Redesigning a minibinder against a haloacid dehalogenase domain hydrolase

The target was the haloacid dehalogenase domain-containing protein hydrolase from Desulfobacterales.

Target sequence: MIHINIPGAGEKQIHHLVFDYNGTIAIDGVLIPGVREALQSLAGRVACHVITADTFGFVTQQVSDIDCDVVIISPGDQARQKQQFIAALGADQTLCAGNGVNDVLMLKQAAIGIAVLQEEGLAAGALAAADLVVKDILDVFALLDTRERIMATLRN

Starting binder: LHHHGNVIILVITVPGNGVSEEAIRKLIREVTKAVIPDFEPEIEFLQTPEGIVAFVEFDRDEDPEDIEEAYELKQEEIEKLVKENQ

Folding the sequences together gives this model.
Amino acid sequence: MIHINIPGAGEKQIHHLVFDYNGTIAIDGVLIPGVREALQSLAGRVACHVITADTFGFVTQQVSDIDCDVVIISPGDQARQKQQFIAALGADQTLCAGNGVNDVLMLKQAAIGIAVLQEEGLAAGALAAADLVVKDILDVFALLDTRERIMATLRN
Amino acid sequence: LHHHGNVIILVITVPGNGVSEEAIRKLIREVTKAVIPDFEPEIEFLQTPEGIVAFVEFDRDEDPEDIEEAYELKQEEIEKLVKENQ
């Protein structure tokens, strides 16, 4: 669990991290350099989840040496399926990151939603739905290590 | 949702209110056993206004082709089950 106390906005107890795969932690199906090490370092501190509609074998192979869940959603209403997964985890205990239109609902619902603006771009709706935006997925992991930055950005 | 982590989770949506959790669980277990005979998946449910969502857990060590085959069978059987109850 990662504890974040946001002055004026309340206390967050993050038990779950949920990452969209393509456009967020991966480019062209391959993990962005540094992400593997970051996810491995979080093992035992929080439950990590990679959520995707992509082919099982490829994502599973890419994260084979990482202690995380691989969450497979079906075609059709992918934004709702991601939201439903967040709800089942406990939205108030979840931090998520995404970049696409199909991330909008989960970004709104999570205790902390982070929009990621990288080479694949960031949907305008996802930007509007998120609590904060970063220009590099690795900044998400840095924010979890230096939680004062999250507190300063989100305080009322 | 309660689990130990490091699993594969299939998200299966069952639209409408005509199919019970018990019927879905029985179907998922039956279809999984046909492909992975020594495995009984953990299944958690979420009730929604649009229907039931099942979260089906597989070990990360399971062959991805077997999981994919079981998943395809579940989709077909769920569509059949929904039609039979409408």

All structures and binding outcomes here are computational predictions, and none has been measured.

Design 1. The starting binder, the first reference, received p.Val11Tyr and p.Phe55Met. Val11 had paired backbones with target Ile72 and touched Ile73, while Phe55 rested on target Phe85 and Ala88. The pair was predicted to reduce affinity sharply. Tyr11 added contacts with target Val71 and Gln81, but Met55 found no steady partner. Losing the aromatic contact may have hurt, as may crowding at position 11.

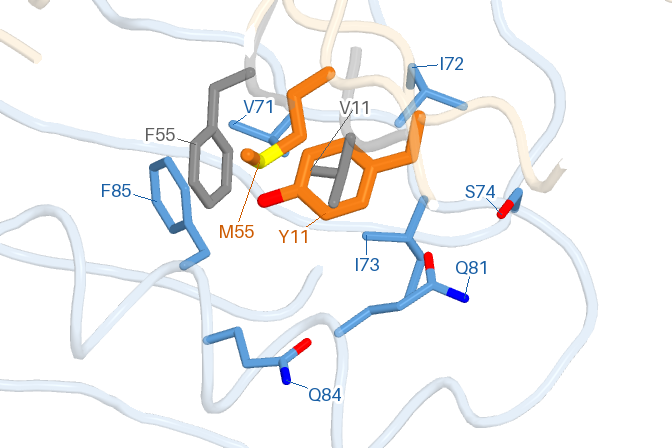
Substitutions p.Val11Tyr and p.Phe55Met, with old side chains gray, new ones orange, and target residues including Ile73 and Phe85 blue. In every panel, a dashed line is a polar contact in that particular model; only those that persist from model to model count as bonds in the text.

Design 2. This design combined p.Leu10Trp, p.Val11Ile, p.Arg60Gln and p.Tyr71Trp. Leu10 and Tyr71 had touched target Phe56, Val11 touched target Ile73, and Arg60 hydrogen-bonded to the target backbone at Val63, Ile66 and Cys68. Predicted recognition was far poorer than in the reference. Ile11 gained contacts, but neither tryptophan engaged Phe56, and Gln60 bonded only to Cys68. Those losses plausibly outweighed the extra packing.

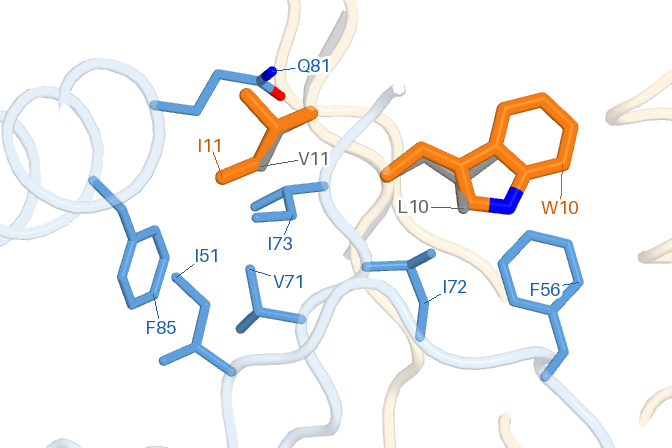
Substitutions p.Val11Ile and p.Leu10Trp near target Phe56, Val71, Ile72 and Ile73.

Design 3. With p.Thr13Ser and p.Arg60Leu, the binder exchanged a threonine lying against target Gln81 and the backbone-binding arginine. The variant was expected to bind much less tightly than the reference. Ser13 only grazed the target, and Leu60 settled against target Thr60. Leucine's side chain cannot donate hydrogen bonds, which probably contributed to the drop.

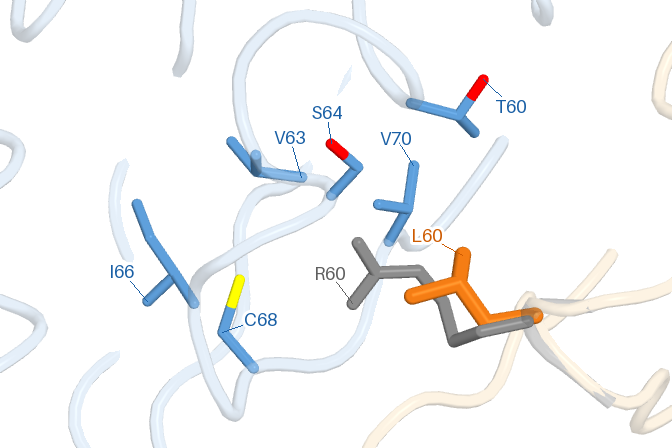
Substitution p.Arg60Leu with target Thr60, Val63, Ile66 and Cys68.

Design 4. Next came p.Thr13Pro and p.Glu57Phe. Thr13 had touched target Gln81, while Glu57 had no lasting contact. Modelled association was favored over the reference, and this design became the new reference. Pro13 kept the Gln81 contact, Phe57 stayed off the target, and binder Val11 gained backbone hydrogen bonding to target Ser74. Proline's rigidity may have steadied the strand, although neither substitution was tested alone.

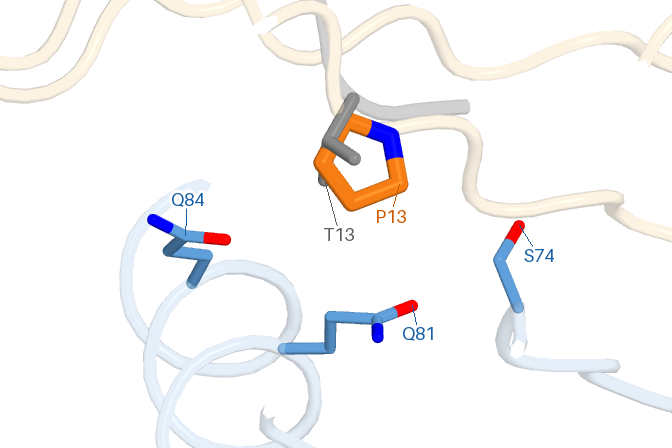
Substitution p.Thr13Pro beside target Ser74, Gln81 and Gln84.

Design 5. The substitutions were p.Val53Thr, p.Glu68Ser, p.Tyr71Phe and p.Gln75His. Val53 had touched target Gln84, and Glu68 and Tyr71 target Phe56. Tyr71 and Gln75 had hydrogen-bonded to target Ile73 and Ser74, respectively. Computed affinity stood far below that of the reference. Thr53 gained a hydrogen bond to Gln84, but positions 68, 71 and 75 nearly or wholly disengaged, suggesting that the binder's second helix had loosened its hold.

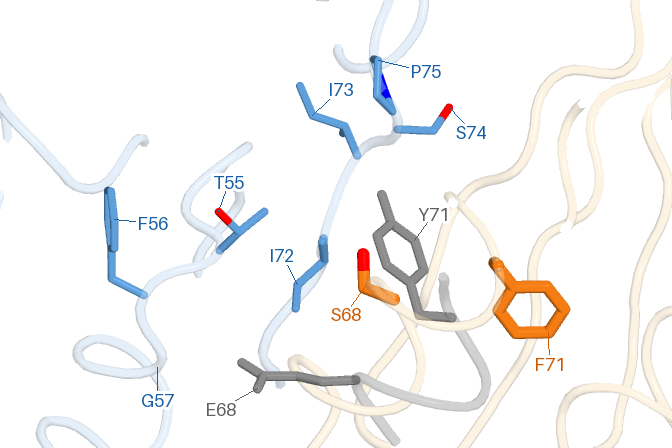
Substitutions p.Tyr71Phe and p.Glu68Ser near target Phe56, Ile72 and Ser74.

Design 6. Here p.Pro13Ser, p.Arg60Ala, p.Ile67His and p.Glu68Gln came together. Pro13 had met target Gln81, Arg60 the target backbone, and Ile67 and Glu68 target Phe56. The set was predicted to be strongly affinity-reducing. Ser13 bonded to target Gln84 and Gln68 kept Phe56, but His67 lost contact and Ala60 only brushed target Thr60. Binder Val11 also lost its bonding to target Ser74, so the damage may have had several sources.

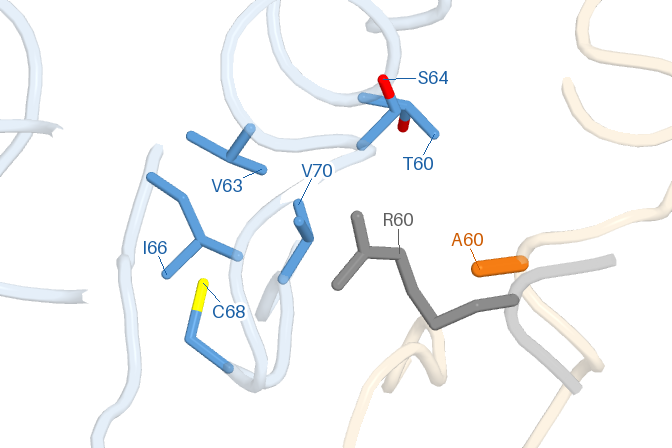
Substitution p.Arg60Ala with target Thr60, Val63, Ile66 and Cys68.

Design 7. This design introduced p.Val7Gln, p.Thr32Val and p.Pro64Val. Val7's backbone had bonded to target Asp69 and Val70, Thr32 had no steady contact, and Pro64 touched target Gly57. Predicted recognition improved over the reference, and all three were carried forward. Gln7 kept the backbone bonds, Val64 reached target Phe56, and binder Tyr71 and Lys74 gained contacts with target Ile72 and Ser74, respectively. Better hydrophobic packing by the second helix is one possible explanation.

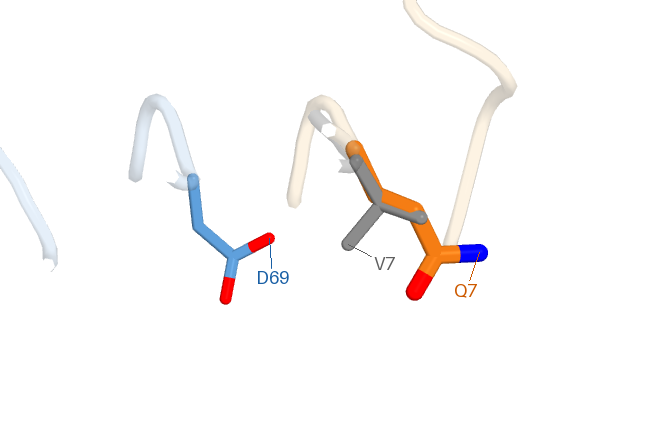
Substitution p.Val7Gln beside target Asp69.

Design 8. The binder received p.Ile12Val, p.Thr48His, p.Phe55Leu and p.Lys74Glu. Ile12 had grazed target Ser74, to which Lys74 hydrogen-bonded. Thr48 had grazed target Gln84, and Phe55 covered target Phe85 and Ala88. The variant was expected to bind less tightly than the reference. His48 engaged target Arg80 and Gln84, but Val12 and Glu74 made no steady contact and Leu55 hardly reached Ala88. Leucine may have been too small to replace the ring.

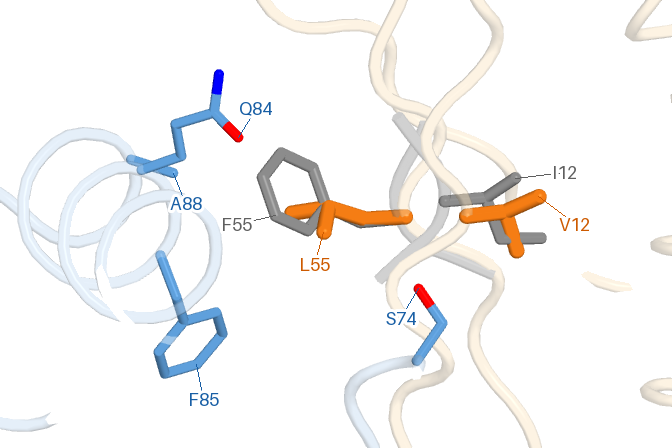
Substitutions p.Phe55Leu and p.Ile12Val near target Ser74, Phe85 and Ala88.

Design 9. The pair p.Asp61Ser and p.Gln75Leu replaced an aspartate without steady target contact and a glutamine resting on target Pro75. Modelled association was disfavored relative to the reference. Ser61 remained unengaged and Leu75 still touched Pro75, while binder Tyr71 and Lys74 lost contacts with target Ser74. The replaced residues' own contacts did not explain the result.

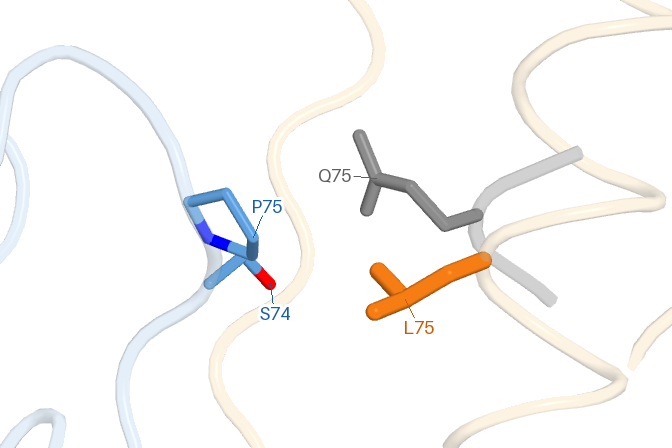
Substitution p.Gln75Leu beside target Ser74 and Pro75.

Design 10. This time p.Gln75Leu accompanied p.Asp63Ser and p.Tyr71Phe. Gln75 had touched target Pro75, Asp63 had no steady partner, and Tyr71 spanned target Phe56 and Ile72 through Pro75. Predicted affinity fell below that of the reference. Leu75 kept Pro75, but Phe71 touched only target Ser74 and lacked tyrosine's hydrogen bond to the Ile73 backbone. Reduced packing may have mattered in this combination, though no single substitution could be blamed.

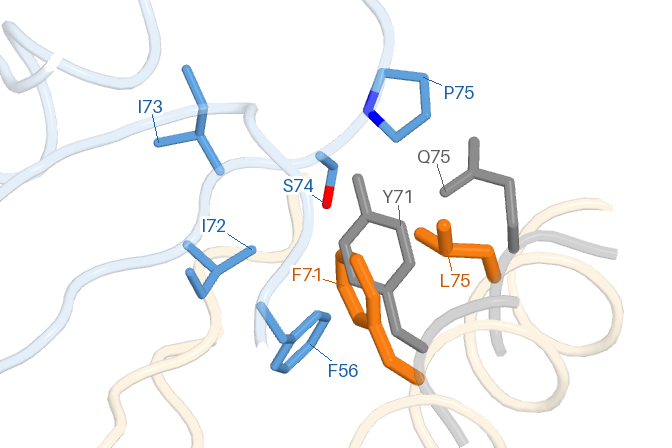
Substitutions p.Tyr71Phe and p.Gln75Leu with target Phe56 and Ile72 through Pro75.

Design 11. The substitutions were p.His3Gln, p.Pro13Ser and p.Thr48Met. His3 had hydrogen-bonded to target Asp69, Pro13 touched target Gln81, and Thr48 skimmed target Gln84. Together they were computed to reduce affinity greatly. Gln3 lost Asp69, Met48 remained marginal, and Ser13 bonded to Gln84. Binder Val11 no longer paired backbones with target Ser74, consistent with proline helping to hold that end of the strand.

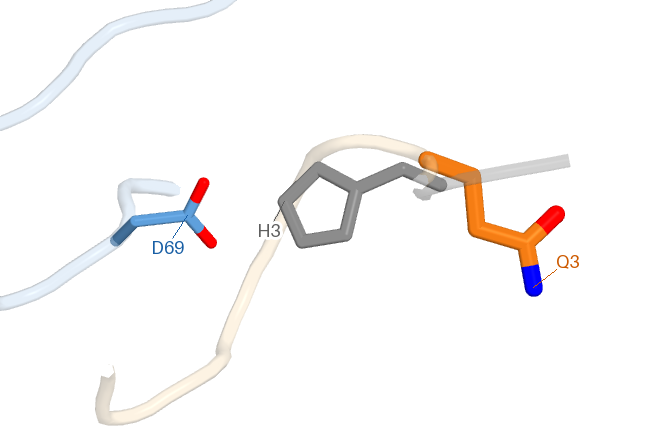
Substitution p.His3Gln beside target Asp69.

Design 12. This design carried p.Gln7Val, p.Pro13Phe and p.Gln47Asn. Gln7's backbone had bonded to target Asp69 and Val70, Pro13 met target Gln81, and Gln47 had no lasting contact. Predicted recognition was poorer than in the reference. Val7 preserved the bonds and Asn47 stayed unengaged, but Phe13 left Gln81 and merely brushed target Gln84. The large ring apparently fitted less well than proline.

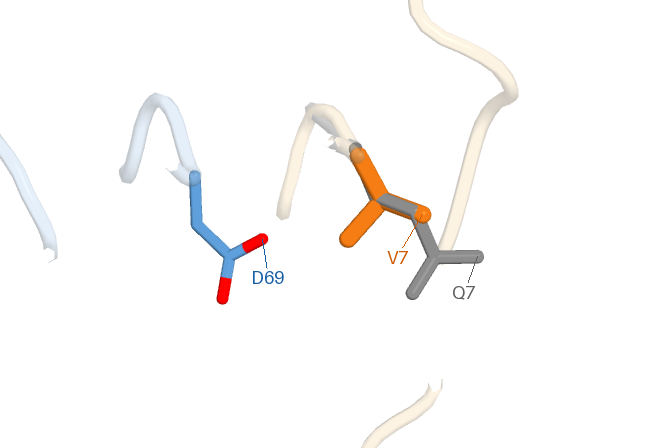
Substitution p.Gln7Val beside target Asp69.

Design 13. Next were p.His2Asn, p.Ile12Val, p.Tyr71Phe and p.Lys74Met. His2 had no steady partner, Ile12 grazed target Ser74, Lys74 hydrogen-bonded to it, and Tyr71 spanned target Phe56 and Ile72 through Pro75. The variant was expected to bind more tightly than the reference and replaced it. Phe71 retained Ile72 and Ser74, Val12 still grazed Ser74, and Asn2 and Met74 made no steady contact. Binder Asn6 and Val11 picked up target Asp67 and Gln81, respectively, but the contacts gave no clear reason for the gain.

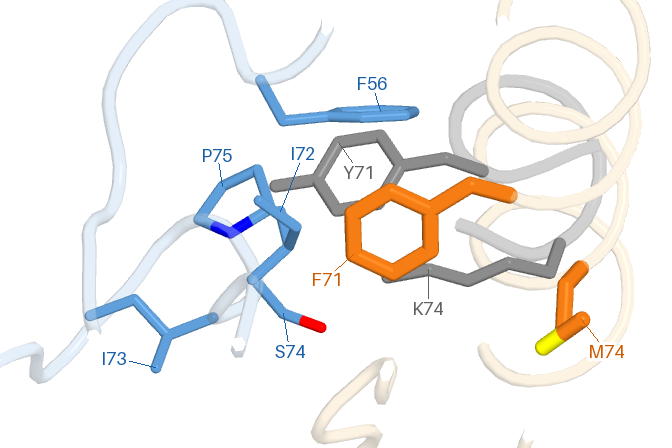
Substitutions p.Tyr71Phe and p.Lys74Met near target Phe56, Ile72 and Ser74.

Design 14. The neighboring substitutions p.Gln7Leu and p.Ile8Gln followed. Gln7's backbone had bonded to target Asp69 and Val70, and Ile8 leaned on target Thr60. Computed association was less favorable than for the reference. Leu7 kept the bonds, and Gln8 hydrogen-bonded to Thr60 and touched target Phe56, while binder Asn6 lost target Asp67. Drawing a polar amide out of water may have cost more than its new bond repaid.

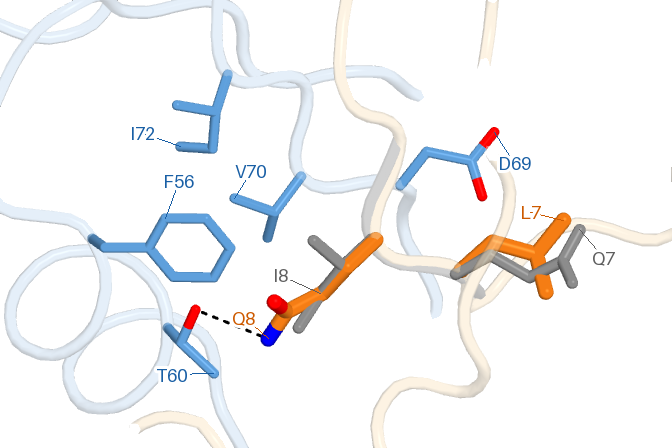
Substitutions p.Gln7Leu and p.Ile8Gln with target Phe56, Thr60 and Asp69.

Design 15. This design combined p.Asn6Tyr, p.Val11Phe, p.Val53Asn and p.Val64Leu. Asn6 had contacted target Asp67 and Asp69, and Val11 paired with target Ile72 and Ser74. Val53 had touched target Gln84, and Val64 target Phe56 and Thr60. Predicted affinity stood far below that of the reference. The binder shifted, with Tyr6 moving to target Thr60 and Val70, Leu64 leaving Phe56, and Asn53 bonding to Gln84. Phe11 lost the backbone pairing, suggesting that its ring did not fit the original arrangement.

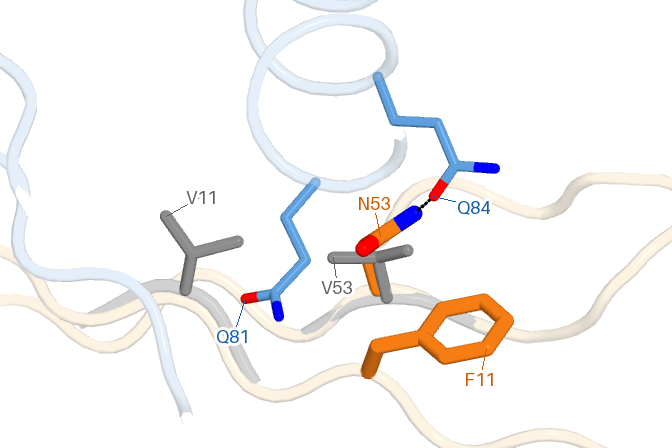
Substitutions p.Val11Phe and p.Val53Asn near target Gln81 and Gln84, with the old binder overlaid on the new pose.

Design 16. The binder received p.His3Lys, p.Asn6Gln and p.Phe71Tyr. His3 and Asn6 had bonded to target Asp69, and Phe71 lay against target Ile72 and Ser74. The combination was predicted to be affinity-reducing. Tyr71 added hydrogen bonds to the target backbone, but Lys3 scarcely reached Asp69 and Gln6 switched to target Ile66 and Cys68. Binder Val11 lost its bonding to Ser74, so disturbances at both ends of the strand may have outweighed the gains.

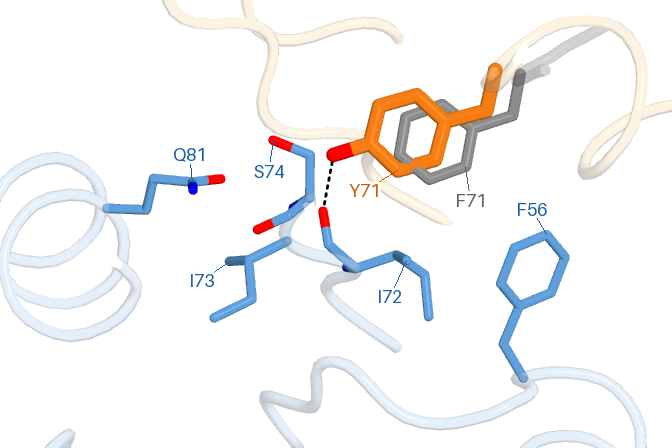
Substitution p.Phe71Tyr with target Ile72, Ile73 and Ser74.

Design 17. The substitutions were p.Ile9Leu, p.Val11Thr, p.Phe55Gly and p.Glu68Asp. Ile9 and Phe55 had shared target Phe85, Val11 touched target Ile73 and Gln81, and Glu68 touched target Phe56. The variant was expected to bind far less tightly than the reference. Asp68 kept its contact and much of the backbone pairing survived, but Leu9 lost Phe85, Thr11 lost its packing, and Gly55 had no steady partner. Backbone bonds apparently could not compensate for the missing hydrophobic surface.

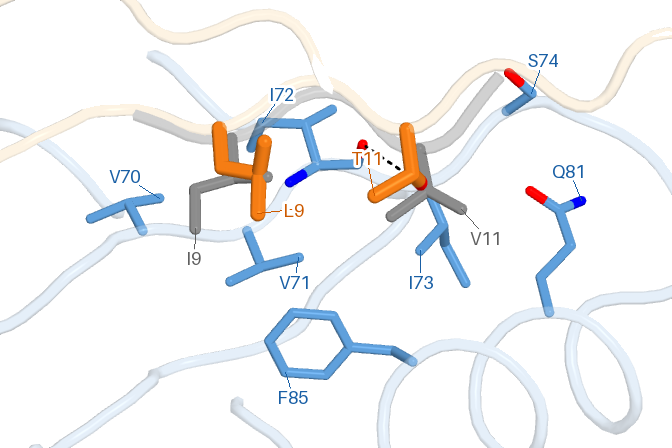
Substitutions p.Ile9Leu and p.Val11Thr near target Val71, Ile73 and Phe85.

Design 18. Here p.Gln7Leu was paired with p.Phe55Leu. Gln7's backbone had bonded to target Asp69 and Val70, and Phe55 covered target Phe85 and Ala88. Modelled association was strongly disfavored relative to the reference. Leu7 kept the bonds, but Leu55 retained only Phe85, and binder Leu1 stopped packing against both Phe85 and Ala88. Poorer coverage of this target helix was a likely cause, though position 7 may have contributed.

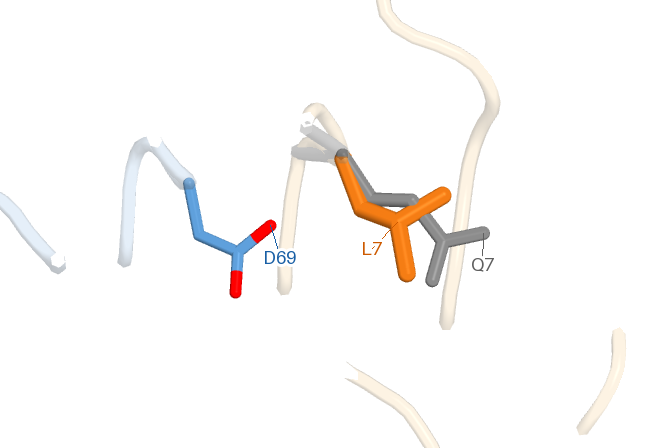
Substitution p.Gln7Leu beside target Asp69.

Design 13 was the best overall, with a confidently modelled interface and predicted binding far better than the starting binder's. It accumulated the substitutions of designs 4, 7 and 13.

Final binder: LNHHGNQIILVVPVPGNGVSEEAIRKLIREVVKAVIPDFEPEIEFLQTPEGIVAFVFFDRDEDVEDIEEAFELMQEEIEKLVKENQ

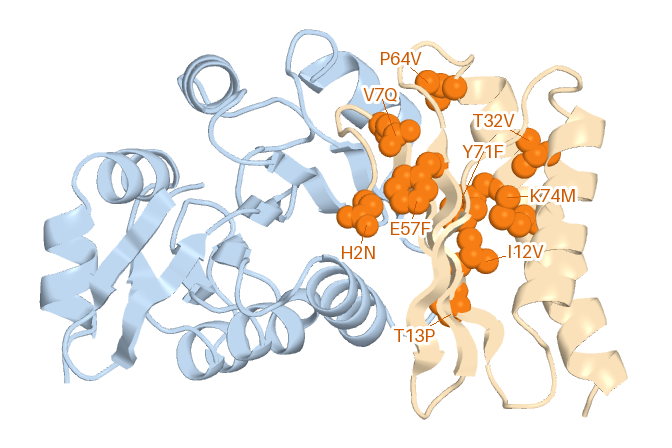
The final complex, with the target pale blue, the binder pale orange, and side chains that differ from the start shown as orange spheres.

The predictions favor a binder that pairs backbones, through positions 7 to 11, with the target's edge from Asp69 to Ser74. Because substitutions always came in groups, individual preferences remain inferences. Branched hydrophobic side chains suit this strand: Ile8 against target Thr60, Ile9 against target Val71 and Phe85, and compact Val11 against target Ile73. Pro13 is favored at one end, and His3 and Asn6, which bond to target Asp69, at the other.

Around the strand, the predictions favor aromatic Phe55 over target Phe85 and Ala88, and Arg60 as a long hydrogen-bond donor to the target backbone at Val63, Ile66 and Cys68. Binder Val64, Ile67 and Glu68 supply packing surface for target Phe56, and a ring at position 71 covers target Ile72 and Ser74 without needing a hydroxyl. The predictions weigh against large rings at binder position 11, replacing Pro13, removing the ring at 55 and shortening Arg60, even when new contacts appear elsewhere.